Target, the Pectinesterase inhibitor domain-containing protein from Pentapetalae: MNSSTSNCHSLSTFHISFFYFIVITSTLLCSSTATRELTNKSKLNTSDFIKTSCGTTLYPKLCIETLSPYSNSIQTSPMELANSALTVSLKGAKSTTNKIAKMSKEESLGPAEAHALTDCVENMEDSVDELQKSLLEMKNLNGPDFEEKMGNVMTWVSAALTDEDTCMDGFQDNSAMNSKVKATIRNYIVNVAQLTSNALALTKNLSSS
Binder, the 66-residue starting design: DILETYEGLSDLQLALFAALRETDPEDGELRRAIKEAISAVNKALASIYRRSPEVRRELARRAGVR

A model of the two together, with the target as the first chain:
């Protein structure tokens, strides 16, 4: 309990009368209450759970930022954490699909760019479908089919991540393609792929133990 | 230990996806090689999951289902 121990030594509170309350409560709390204070707050337990679980992902800051808004539904449930991560990934995949679809219809694109973007939209639509199926299965894991459903979820989330990364394949054959278009698509794909990677990690291994 | 093997392959899978995202999109040979590695790891993970009650029980425990 290293952070609680460091919070116990207030250094310069002995002078002012308002500080005498702090010193007295600090010494009493320090001797009896450091673990109590940390473990009794439901909201703090939820925040610690999300932070600790996100530490097992490749993108822990993104994980914390995108899952903290779901704190009330997550609480300390590994299942709800994975459900929320899949929800975030699905929303990101839908948003990315829409952005790429709009780009694919711009008049200024050459035929090769429009074709590559259209193929990428198809890959992203497959990812959306796979993430939707995964989320539905996760919400129905109770029952005799648990092992089959969990296997399906892990397969579909992995496939979704593959589809998202495959979107970039169309650009390798178009060396004349506009570098701004390539960079824009890469930025969109990196963002959603990181969300889906975190969802996969949380689905497969919700804690390191 | 089959659980430790499963967890190691799961970490490798995520790392391979990350590596794929870091490759130059125009380096098709490297990207294809990484995708083949991902496919192999996926097959191994699926096989272990299907064949190992220990792995299935542990994942059920982590999910809050027994």
């Amino acid at each position: 309990m290293n952070s609680s121990t460091s919070n116990c030594h207030s250094l310069s509170t002995f002078h002012i009368s308002f500080f005498y309350f702090i010193v007295i409560t600090s010494t009493l709390l320090c001797s009896s209450t450091a673990t109590r204070e940390l473990t009794n707050k439901s909201k703090l337990n939820t925040s610690d759970f999300i932070k600790t679980s996100c530490g097992t992902t490749l993108y822990p800051k993104l994980c914390i930022e995108t899952l903290s808004p779901y704190s009330n539904s997550i609480q300390t449930s590994p299942m709800e954490l994975a459900n929320s991560a899949l929800t975030v990934s699905l929303k990101g995949a839908k948003s990315t699909t829409n952005k790429i679809a709009k780009m694919s219809k711009e008049e200024s694109l050459g035929p090769a760019e429009a074709h590559a973007l259209t193929d990428c939209v198809e890959n992203m639509e497959d990812s959306v479908d796979e993430l939707q199926k995964s989320l539905l299965e996760m919400k129905n894991l109770n029952g005799p089919d648990f092992e089959e459903k969990m296997g399906n979820v892990m397969t579909w989330v992995s496939a979704a991540l593959t589809d998202e990364d495959t979107c970039m394949d169309g650009f390798q054959d178009n060396s004349a393609m506009n570098s701004k278009v390539k960079a824009t698509i890469r930025n969109y794909i990196v963002n959603v792929a990181q969300l889906t990677s975190n969802a996969l990690a949380l689905t497969k291994n919700l804690s390191s133990s | 230990d089959i659980l430790e093997t499963y967890e190691g392959l799961s970490d490798l899978q995520l790392a391979l996806f990350a590596a794929l995202r870091e490759t130059d999109p125009e380096d098709g040979e490297l990207r294809r090689a990484i995708k083949e590695a991902i496919s192999a790891v996926n097959k191994a993970l699926a096989s272990i999951y299907r064949r190992s009650p220990e792995v299935r029980r542990e994942l059920a425990r982590r999910a809050g289902v027994r």

Where does the binder sit, and what does it meet there? Proteins of this target's family are known for restraining the enzymes that trim methyl groups from pectin. The binder lies mostly against target helices. Its helix 1 runs past the target's Lys204, Leu200, Ala201, Leu161 and Asp165. Its helix 2 brings Arg31 and Lys35 to the acidic Asp165 and Asp169, and Tyr49 to Glu147, Gly151 and Met154. Its helix 3 and tail place Arg56 by Glu147, and Ala60 and Val65 by Phe146. So the surface mixes greasy patches with strong charge, and each substitution below tests one part of that mixture.

Every structure and every verdict here is a computer prediction; nothing has been tested at the bench. Each candidate is compared with the parent, the leading design at that moment.

## Candidate 1: L14F with F17M

What happens when two greasy neighbors on binder helix 1 change together? In the parent, Leu14 packs against the target's Leu200 and Ala201, and Phe17 against its Leu161 and Thr162. L14F brings in an aromatic ring, while F17M takes one away.

Result: computed binding goes down sharply, and the parent stays. The model offers no trustworthy placement for either new side chain, so the contacts cannot explain the drop or divide the blame.

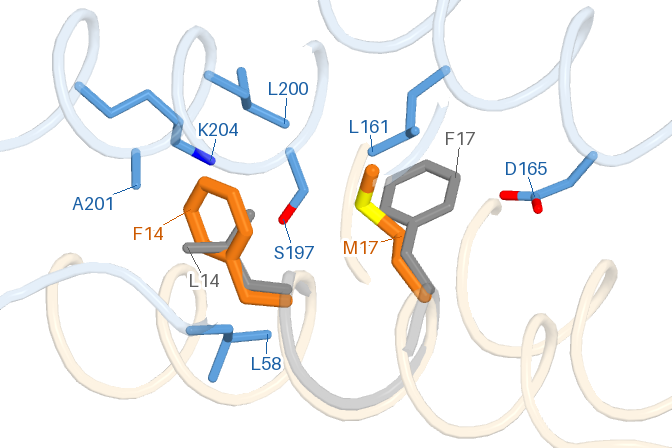
Close-up of L14F and F17M laid onto the earlier pose, with old side chains gray, new ones orange, and target residues such as Leu161, Leu200 and Ala201 blue. Here and below, any dashes link polar atoms that lie close in one sampled model; the text goes by what most predictions agree on, which may be fewer bonds.

## Candidate 2: R31P

Can binder helix 2 do without a positive charge at position 31? Arg31 hydrogen-bonds to the backbone of the target's Asp165 and forms a salt bridge with its Asp169. R31P replaces it with proline.

Result: computed binding goes down, and the parent is kept. Proline's position is not reliably modelled, but it has no charge to offer Asp169, which probably counts against it.

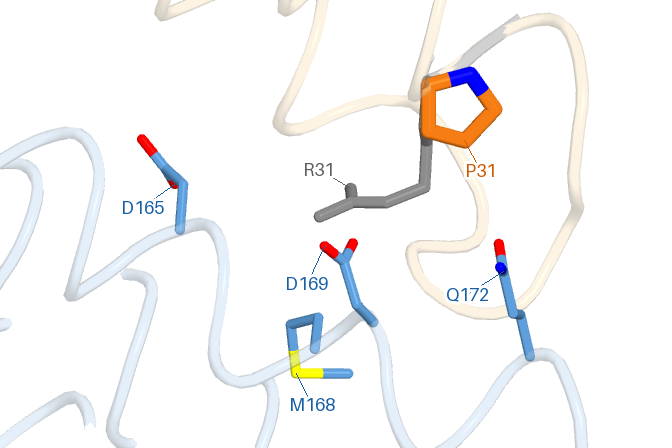
Close-up of R31P laid onto the earlier pose, near the target's Asp165, Met168, Asp169 and Gln172.

## Candidate 3: F17M

What does F17M do by itself? Phe17 still packs on the target's Leu161 and Thr162, and methionine is also greasy, but flexible and without a ring.

Result: down again in computed binding, though less steeply than when L14F came along. The parent is unchanged. With no dependable pose for Met17, the likely reason is simply the missing aromatic ring.

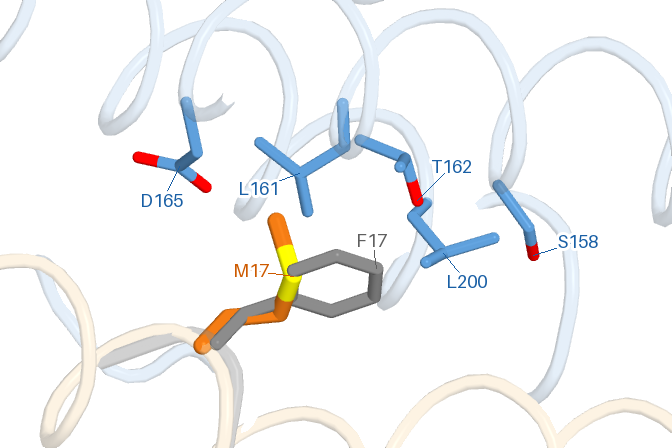
Close-up of F17M laid onto the earlier pose, near the target's Ser158, Leu161, Thr162, Asp165 and Leu200.

## Candidate 4: R21F

Would you give up a salt bridge for a ring? On binder helix 1, Arg21 hydrogen-bonds to the target's Tyr59, pairs with its Asp165 and packs on its Ala193. R21F removes the charge and puts in an aromatic side chain.

Result: computed binding goes up by a large margin, and R21F is carried forward into a new parent. Phe21 packs on the target's Leu161, Glu164, Asp165, Ile189 and Ala193, while its backbone hydrogen-bonds to Arg186. Elsewhere, the binder's Lys35 gains a salt bridge with Asp165, and Phe17 loses its contact with Thr162. The greasy ring probably suits Ile189 and Ala193 better than a charged chain does.

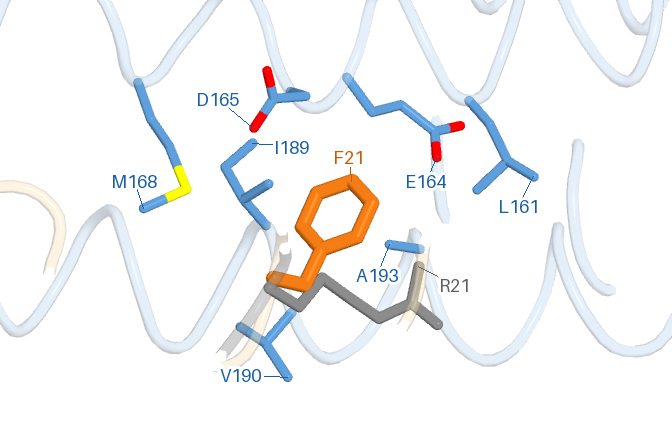
Close-up of R21F beside the target's Leu161, Glu164, Asp165, Ile189 and Ala193.

## Candidate 5: L59Y

Can a quiet position be put to work? Leu59, on binder helix 3, has no steady contact with the target. L59Y adds a ring and a hydroxyl group.

Result: computed binding goes up, and L59Y joins the parent. Tyr59 of the binder packs on the target's Met150, Met154 and Lys204, and hydrogen-bonds to the backbone of Lys204. Tyrosine can both pack and hydrogen-bond, which may be why it fits this mixed spot.

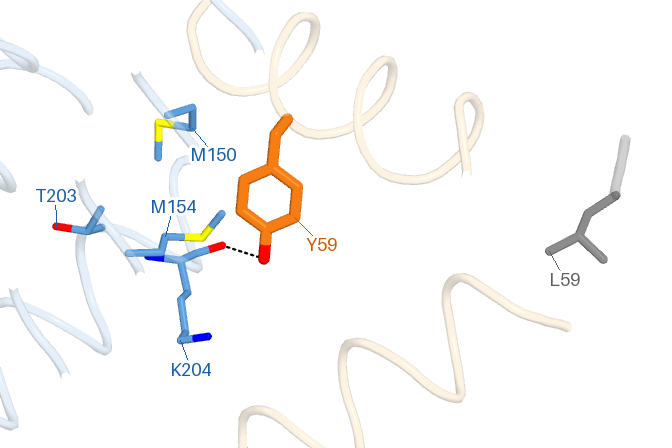
Close-up of L59Y with the old binder laid onto the new pose, near the target's Met150, Met154, Thr203 and Lys204.

## Candidate 6: F17N with P25A

What if position 17 turns polar while a loop residue shrinks? Phe17 packs on the target's Leu161; Pro25 packs on its Met168 and Arg186. The substitutions are F17N and P25A.

Result: a steep fall in computed binding, so neither substitution is kept. Neither new residue is confidently placed. Polar asparagine is probably a poor partner for Leu161, but the share owed to P25A remains unknown.

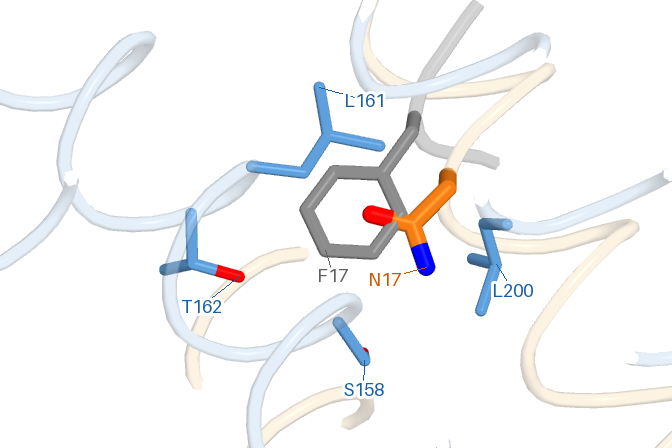
Close-up of F17N near the target's Ser158, Leu161, Thr162 and Leu200.

## Candidate 7: K35R with V65I

Does it matter which positive residue faces the acids, or which greasy one sits in the tail? Lys35 forms salt bridges with the target's Asp165 and Asp169, and Val65 packs on its Phe146. K35R and V65I both keep the chemical character.

Result: computed binding holds about level, and the parent stays. Arg35 keeps both salt bridges and also packs on Asp169; Ile65 touches Leu141 and Asn142 as well as Phe146. Like has replaced like, which probably explains the small effect.

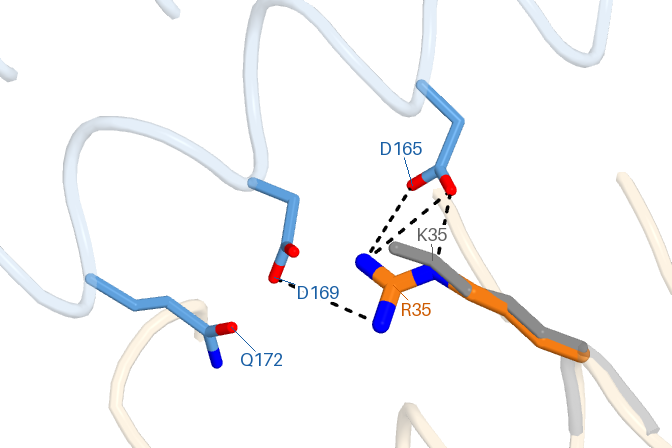
Close-up of K35R near the target's Asp165, Asp169 and Gln172.

## Candidate 8: L45V with V65N

And if the tail residue turns polar instead? Val65 packs on the target's Phe146, while Leu45, on binder helix 2, only grazes Lys204. L45V trims one side chain, and V65N swaps a greasy one for an amide.

Result: computed binding goes down, and the parent is retained. Neither new residue holds a steady contact, although the binder's Tyr49 gains packing on Met150. Losing a greasy partner for Phe146 is a plausible cause, but L45V is not ruled out.

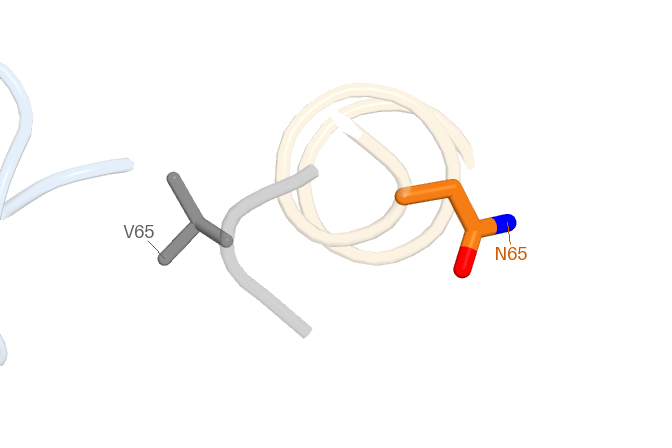
Close-up of V65N with the old binder laid onto the new pose, where no target residue lies close enough to be drawn.

## Candidate 9: T23W with R56K

Is one positive charge as good as another beside Glu147? Arg56, on binder helix 3, packs on that target residue and forms a salt bridge with it. Thr23, in a loop, only skims Arg186. The substitutions are T23W and R56K.

Result: computed binding goes down, and the parent remains. Lys56 still packs on Glu147 but loses the salt bridge, and Trp23 finds no steady partner. Other contacts shift both ways: Gln13 gains a hydrogen bond to Ser158, while Arg31 loses its salt bridge with Asp169. The lost charge pairing may matter, but the two substitutions are not separated.

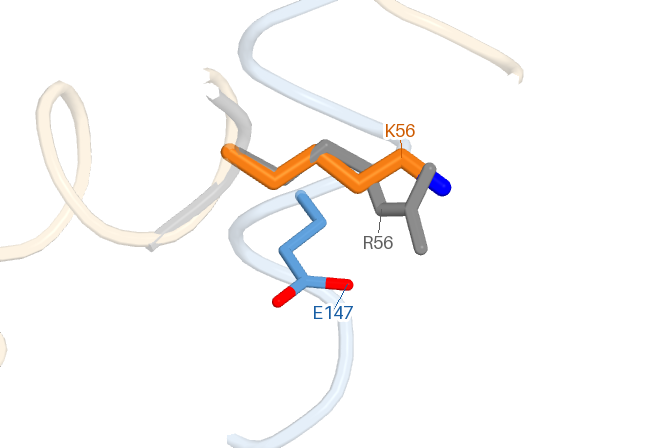
Close-up of R56K beside the target's Glu147.

## Candidate 10: A46Q

Can a longer side chain reach the target from an idle position? Ala46, on binder helix 2, makes no steady contact, and A46Q extends it with a polar group.

Result: no real change in computed binding, so the parent stands. Gln46 only just reaches the target's Thr155, a contact probably too slight to count.

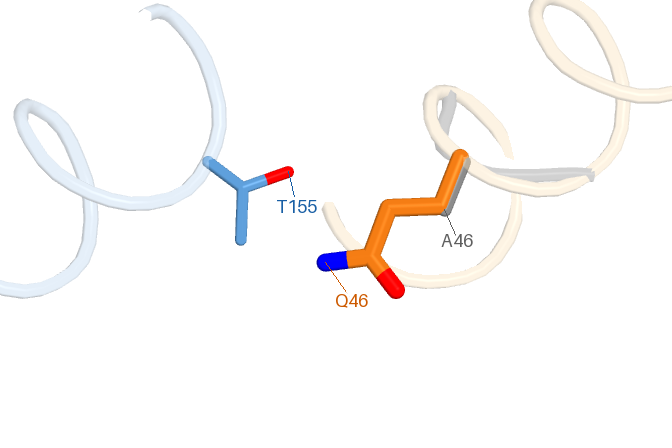
Close-up of A46Q near the target's Thr155.

## Candidate 11: Y49R

Glu147 is acidic, so why not face it with arginine? Tyr49 hydrogen-bonds to the backbone of Glu147 and packs on Glu147, Gly151 and Met154 of the target. Y49R trades the ring for a positive charge.

Result: computed binding drops heavily, and the parent is not replaced. Arg49 packs only on Gly151. The binder's Arg56 also loses its salt bridge with Glu147, and its Tyr59 loses contacts with Met154 and Lys204. Arginine lacks the aromatic ring that packed here, which is the likeliest fault.

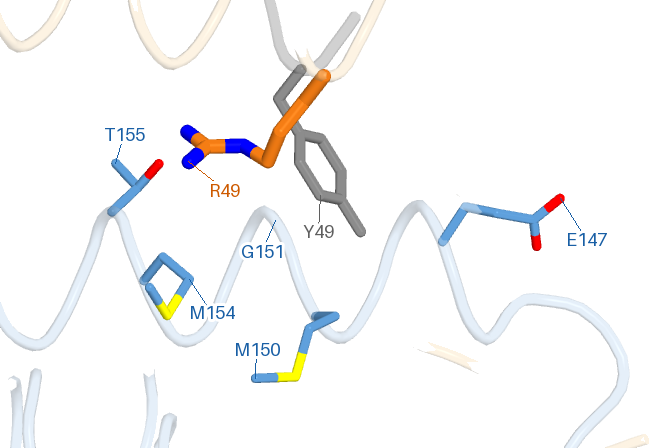
Close-up of Y49R near the target's Glu147, Met150, Gly151, Met154 and Thr155.

## Candidate 12: F21A

How much of Phe21's work belongs to its ring? It packs on the target's Glu164, Asp165, Ile189 and Ala193, and its backbone hydrogen-bonds to Arg186. F21A cuts the side chain to a stub.

Result: computed binding goes down, and Phe21 stays in the parent. The backbone hydrogen bond survives and the packing does not, so the ring itself appears to matter.

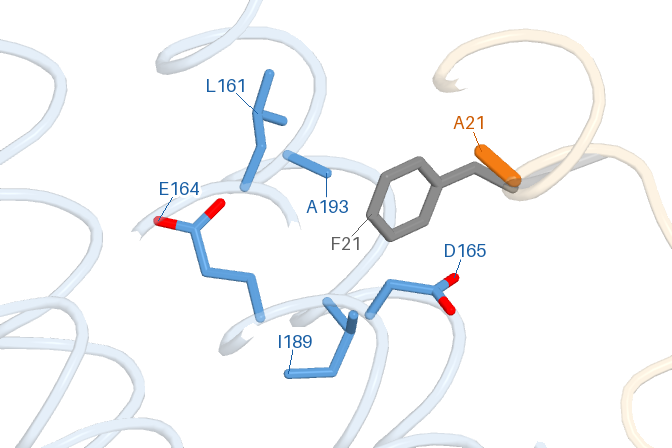
Close-up of F21A near the target's Leu161, Glu164, Asp165, Ile189 and Ala193.

## Candidate 13: P25W

Does more contact always mean a better design? Pro25, in a binder loop, packs on the target's Met168 and Arg186. P25W offers a much larger aromatic surface.

Result: computed binding is about the same, and the parent holds its place. Trp25 packs on Met168, Phe171, Lys182 and Arg186, and its backbone hydrogen-bonds to Gln172. The contacts do not explain why this richer list brings no gain.

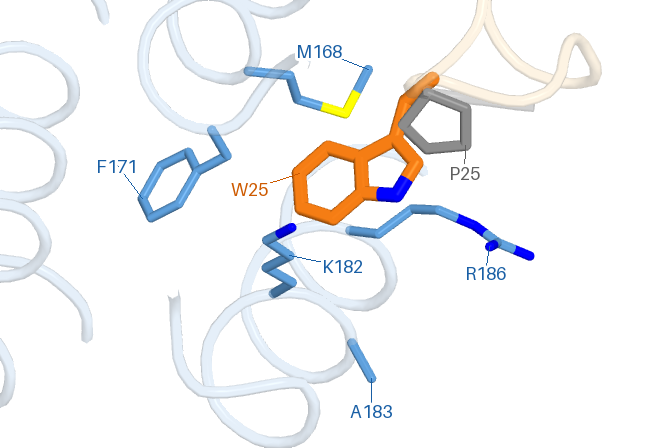
Close-up of P25W near the target's Met168, Phe171, Lys182, Ala183 and Arg186.

## Candidate 14: F17S

What if position 17 becomes both small and polar? Phe17 packs on the target's Leu161, and F17S leaves only a short hydroxyl-bearing side chain.

Result: computed binding falls a long way, and the parent keeps Phe17. Ser17 has no reliable pose, but it has little greasy surface to offer Leu161, a probable reason for the loss.

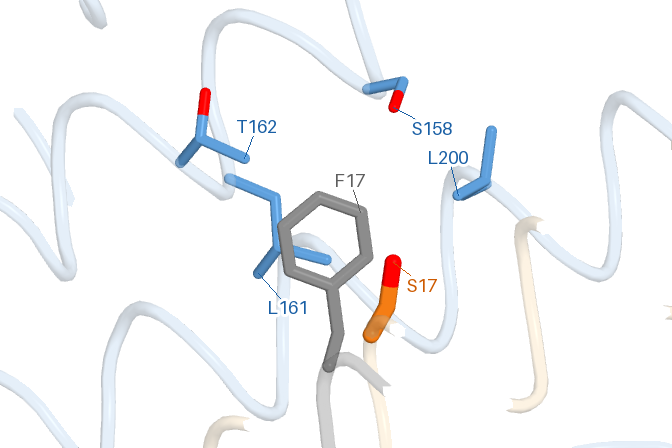
Close-up of F17S near the target's Ser158, Leu161, Thr162 and Leu200.

## Candidate 15: F21R with A63Q

Suppose arginine returns to position 21 while helix 3 changes too. Phe21 has the packing and backbone hydrogen bond described above, and Ala63 packs on the target's Phe146. The substitutions are F21R and A63Q.

Result: a large decrease in computed binding, and neither is adopted. Arg21 hydrogen-bonds to the target's Tyr59 and packs on Ala193, but contacts with Glu164, Asp165 and Ile189 disappear. Gln63 touches Met79 and Phe146. Loss of the aromatic ring probably contributes, though A63Q may share the blame.

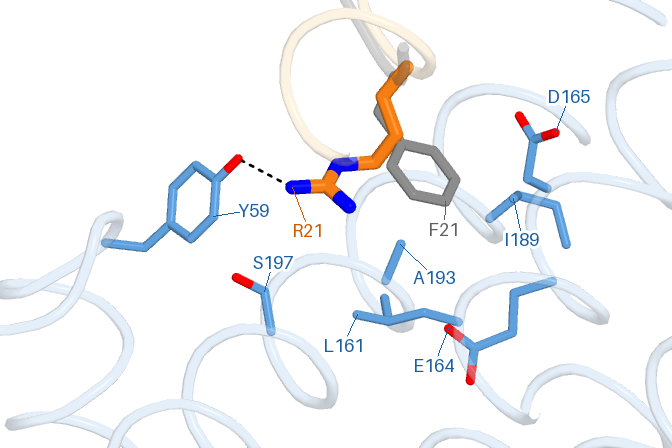
Close-up of F21R near the target's Tyr59, Glu164, Asp165, Ile189 and Ala193.

## Candidate 16: Q13I

Next to Lys204, would a greasy residue do as well as a polar one? Gln13, on binder helix 1, hydrogen-bonds to that target lysine. Q13I gives up the amide.

Result: computed binding goes down by a wide margin, and the parent stays. Ile13 hardly meets Lys204, and the binder's Ser10 loses its own hydrogen bond there, though Asn42 gains one to Ser158. Isoleucine's side chain cannot hydrogen-bond, which likely hurts beside a lysine.

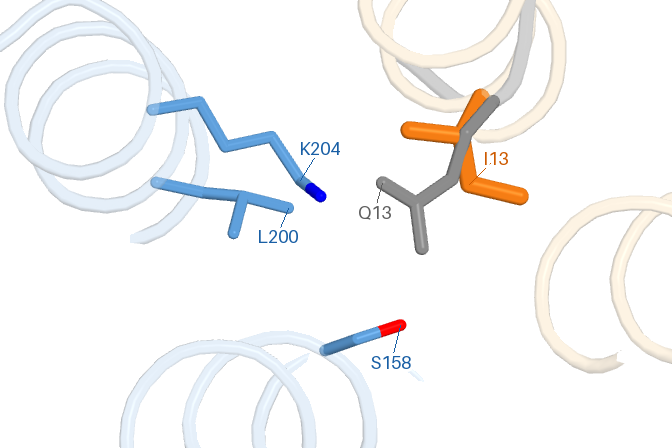
Close-up of Q13I near the target's Ser158, Leu200 and Lys204.

## Candidate 17: A15K with Y49W

What if position 49 keeps a ring but a larger one, while helix 1 gains a lysine? Tyr49 has the Glu147, Gly151 and Met154 contacts already seen, and Ala15 lies at the edge of the target's Leu58. The substitutions are A15K and Y49W.

Result: computed binding goes up, and both are carried into the parent. Trp49 keeps Tyr49's contacts and adds Met150; Lys15 packs on Leu58. Gln13 gains a hydrogen bond to Ser158, while the binder's Tyr59 loses contacts with Met150, Met154 and the backbone of Lys204. The larger ring may help, but the two substitutions are not told apart.

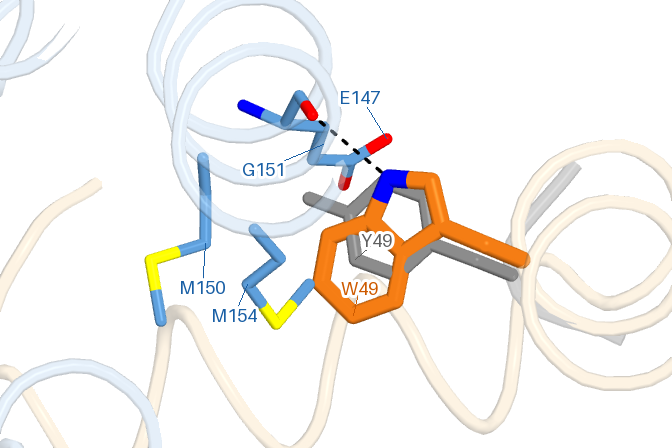
Close-up of Y49W near the target's Glu147, Met150, Gly151 and Met154.

## The design that remains

The last parent is the best of the run. It carries R21F, L59Y, A15K and Y49W, and its computed binding stands far above the start.

Final design: DILETYEGLSDLQLKLFAALFETDPEDGELRRAIKEAISAVNKALASIWRRSPEVRREYARRAGVR

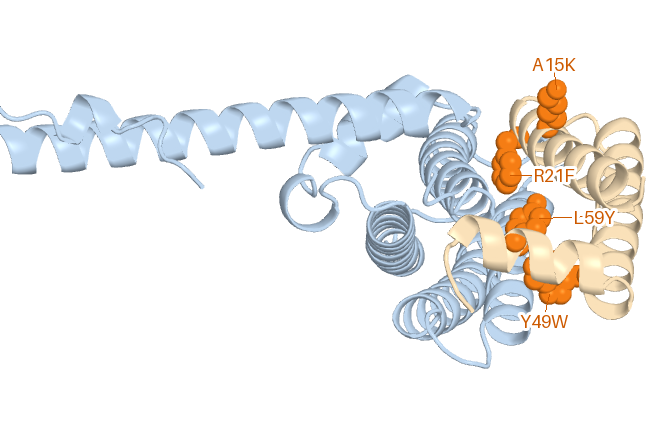
The whole final complex, with the target pale blue, the binder pale orange, and the side chains that differ from the start shown as orange spheres.

## What this target wants from a binder

Which positions carry the interface? The predictions favor aromatic rings at three of them. Position 17 wants phenylalanine against Leu161: methionine alone and serine alone both do worse, and asparagine falls too, though alongside P25A. Position 21 wants phenylalanine near Ile189 and Ala193, since alanine loses ground and arginine is the weaker choice in the starting design. Position 49 wants a ring near Glu147 and Met154; whether tryptophan truly beats tyrosine is unsettled, because A15K came with it.

Where does polarity belong? Glutamine is favored at position 13, beside Lys204, and tyrosine over leucine at 59. Positive charge suits positions 31 and 35, facing Asp165 and Asp169, and lysine and arginine look interchangeable at 35. Arginine at 56 pairs with Glu147, but the case against lysine is clouded by T23W. A greasy residue at 65 seems to suit Phe146, with similar doubt because of L45V.

What should be avoided? The predictions speak against small or polar residues at 17, arginine at 49, proline at 31 and isoleucine at 13. They also warn against counting contacts alone: tryptophan at 25 gains several and is expected to bind no better.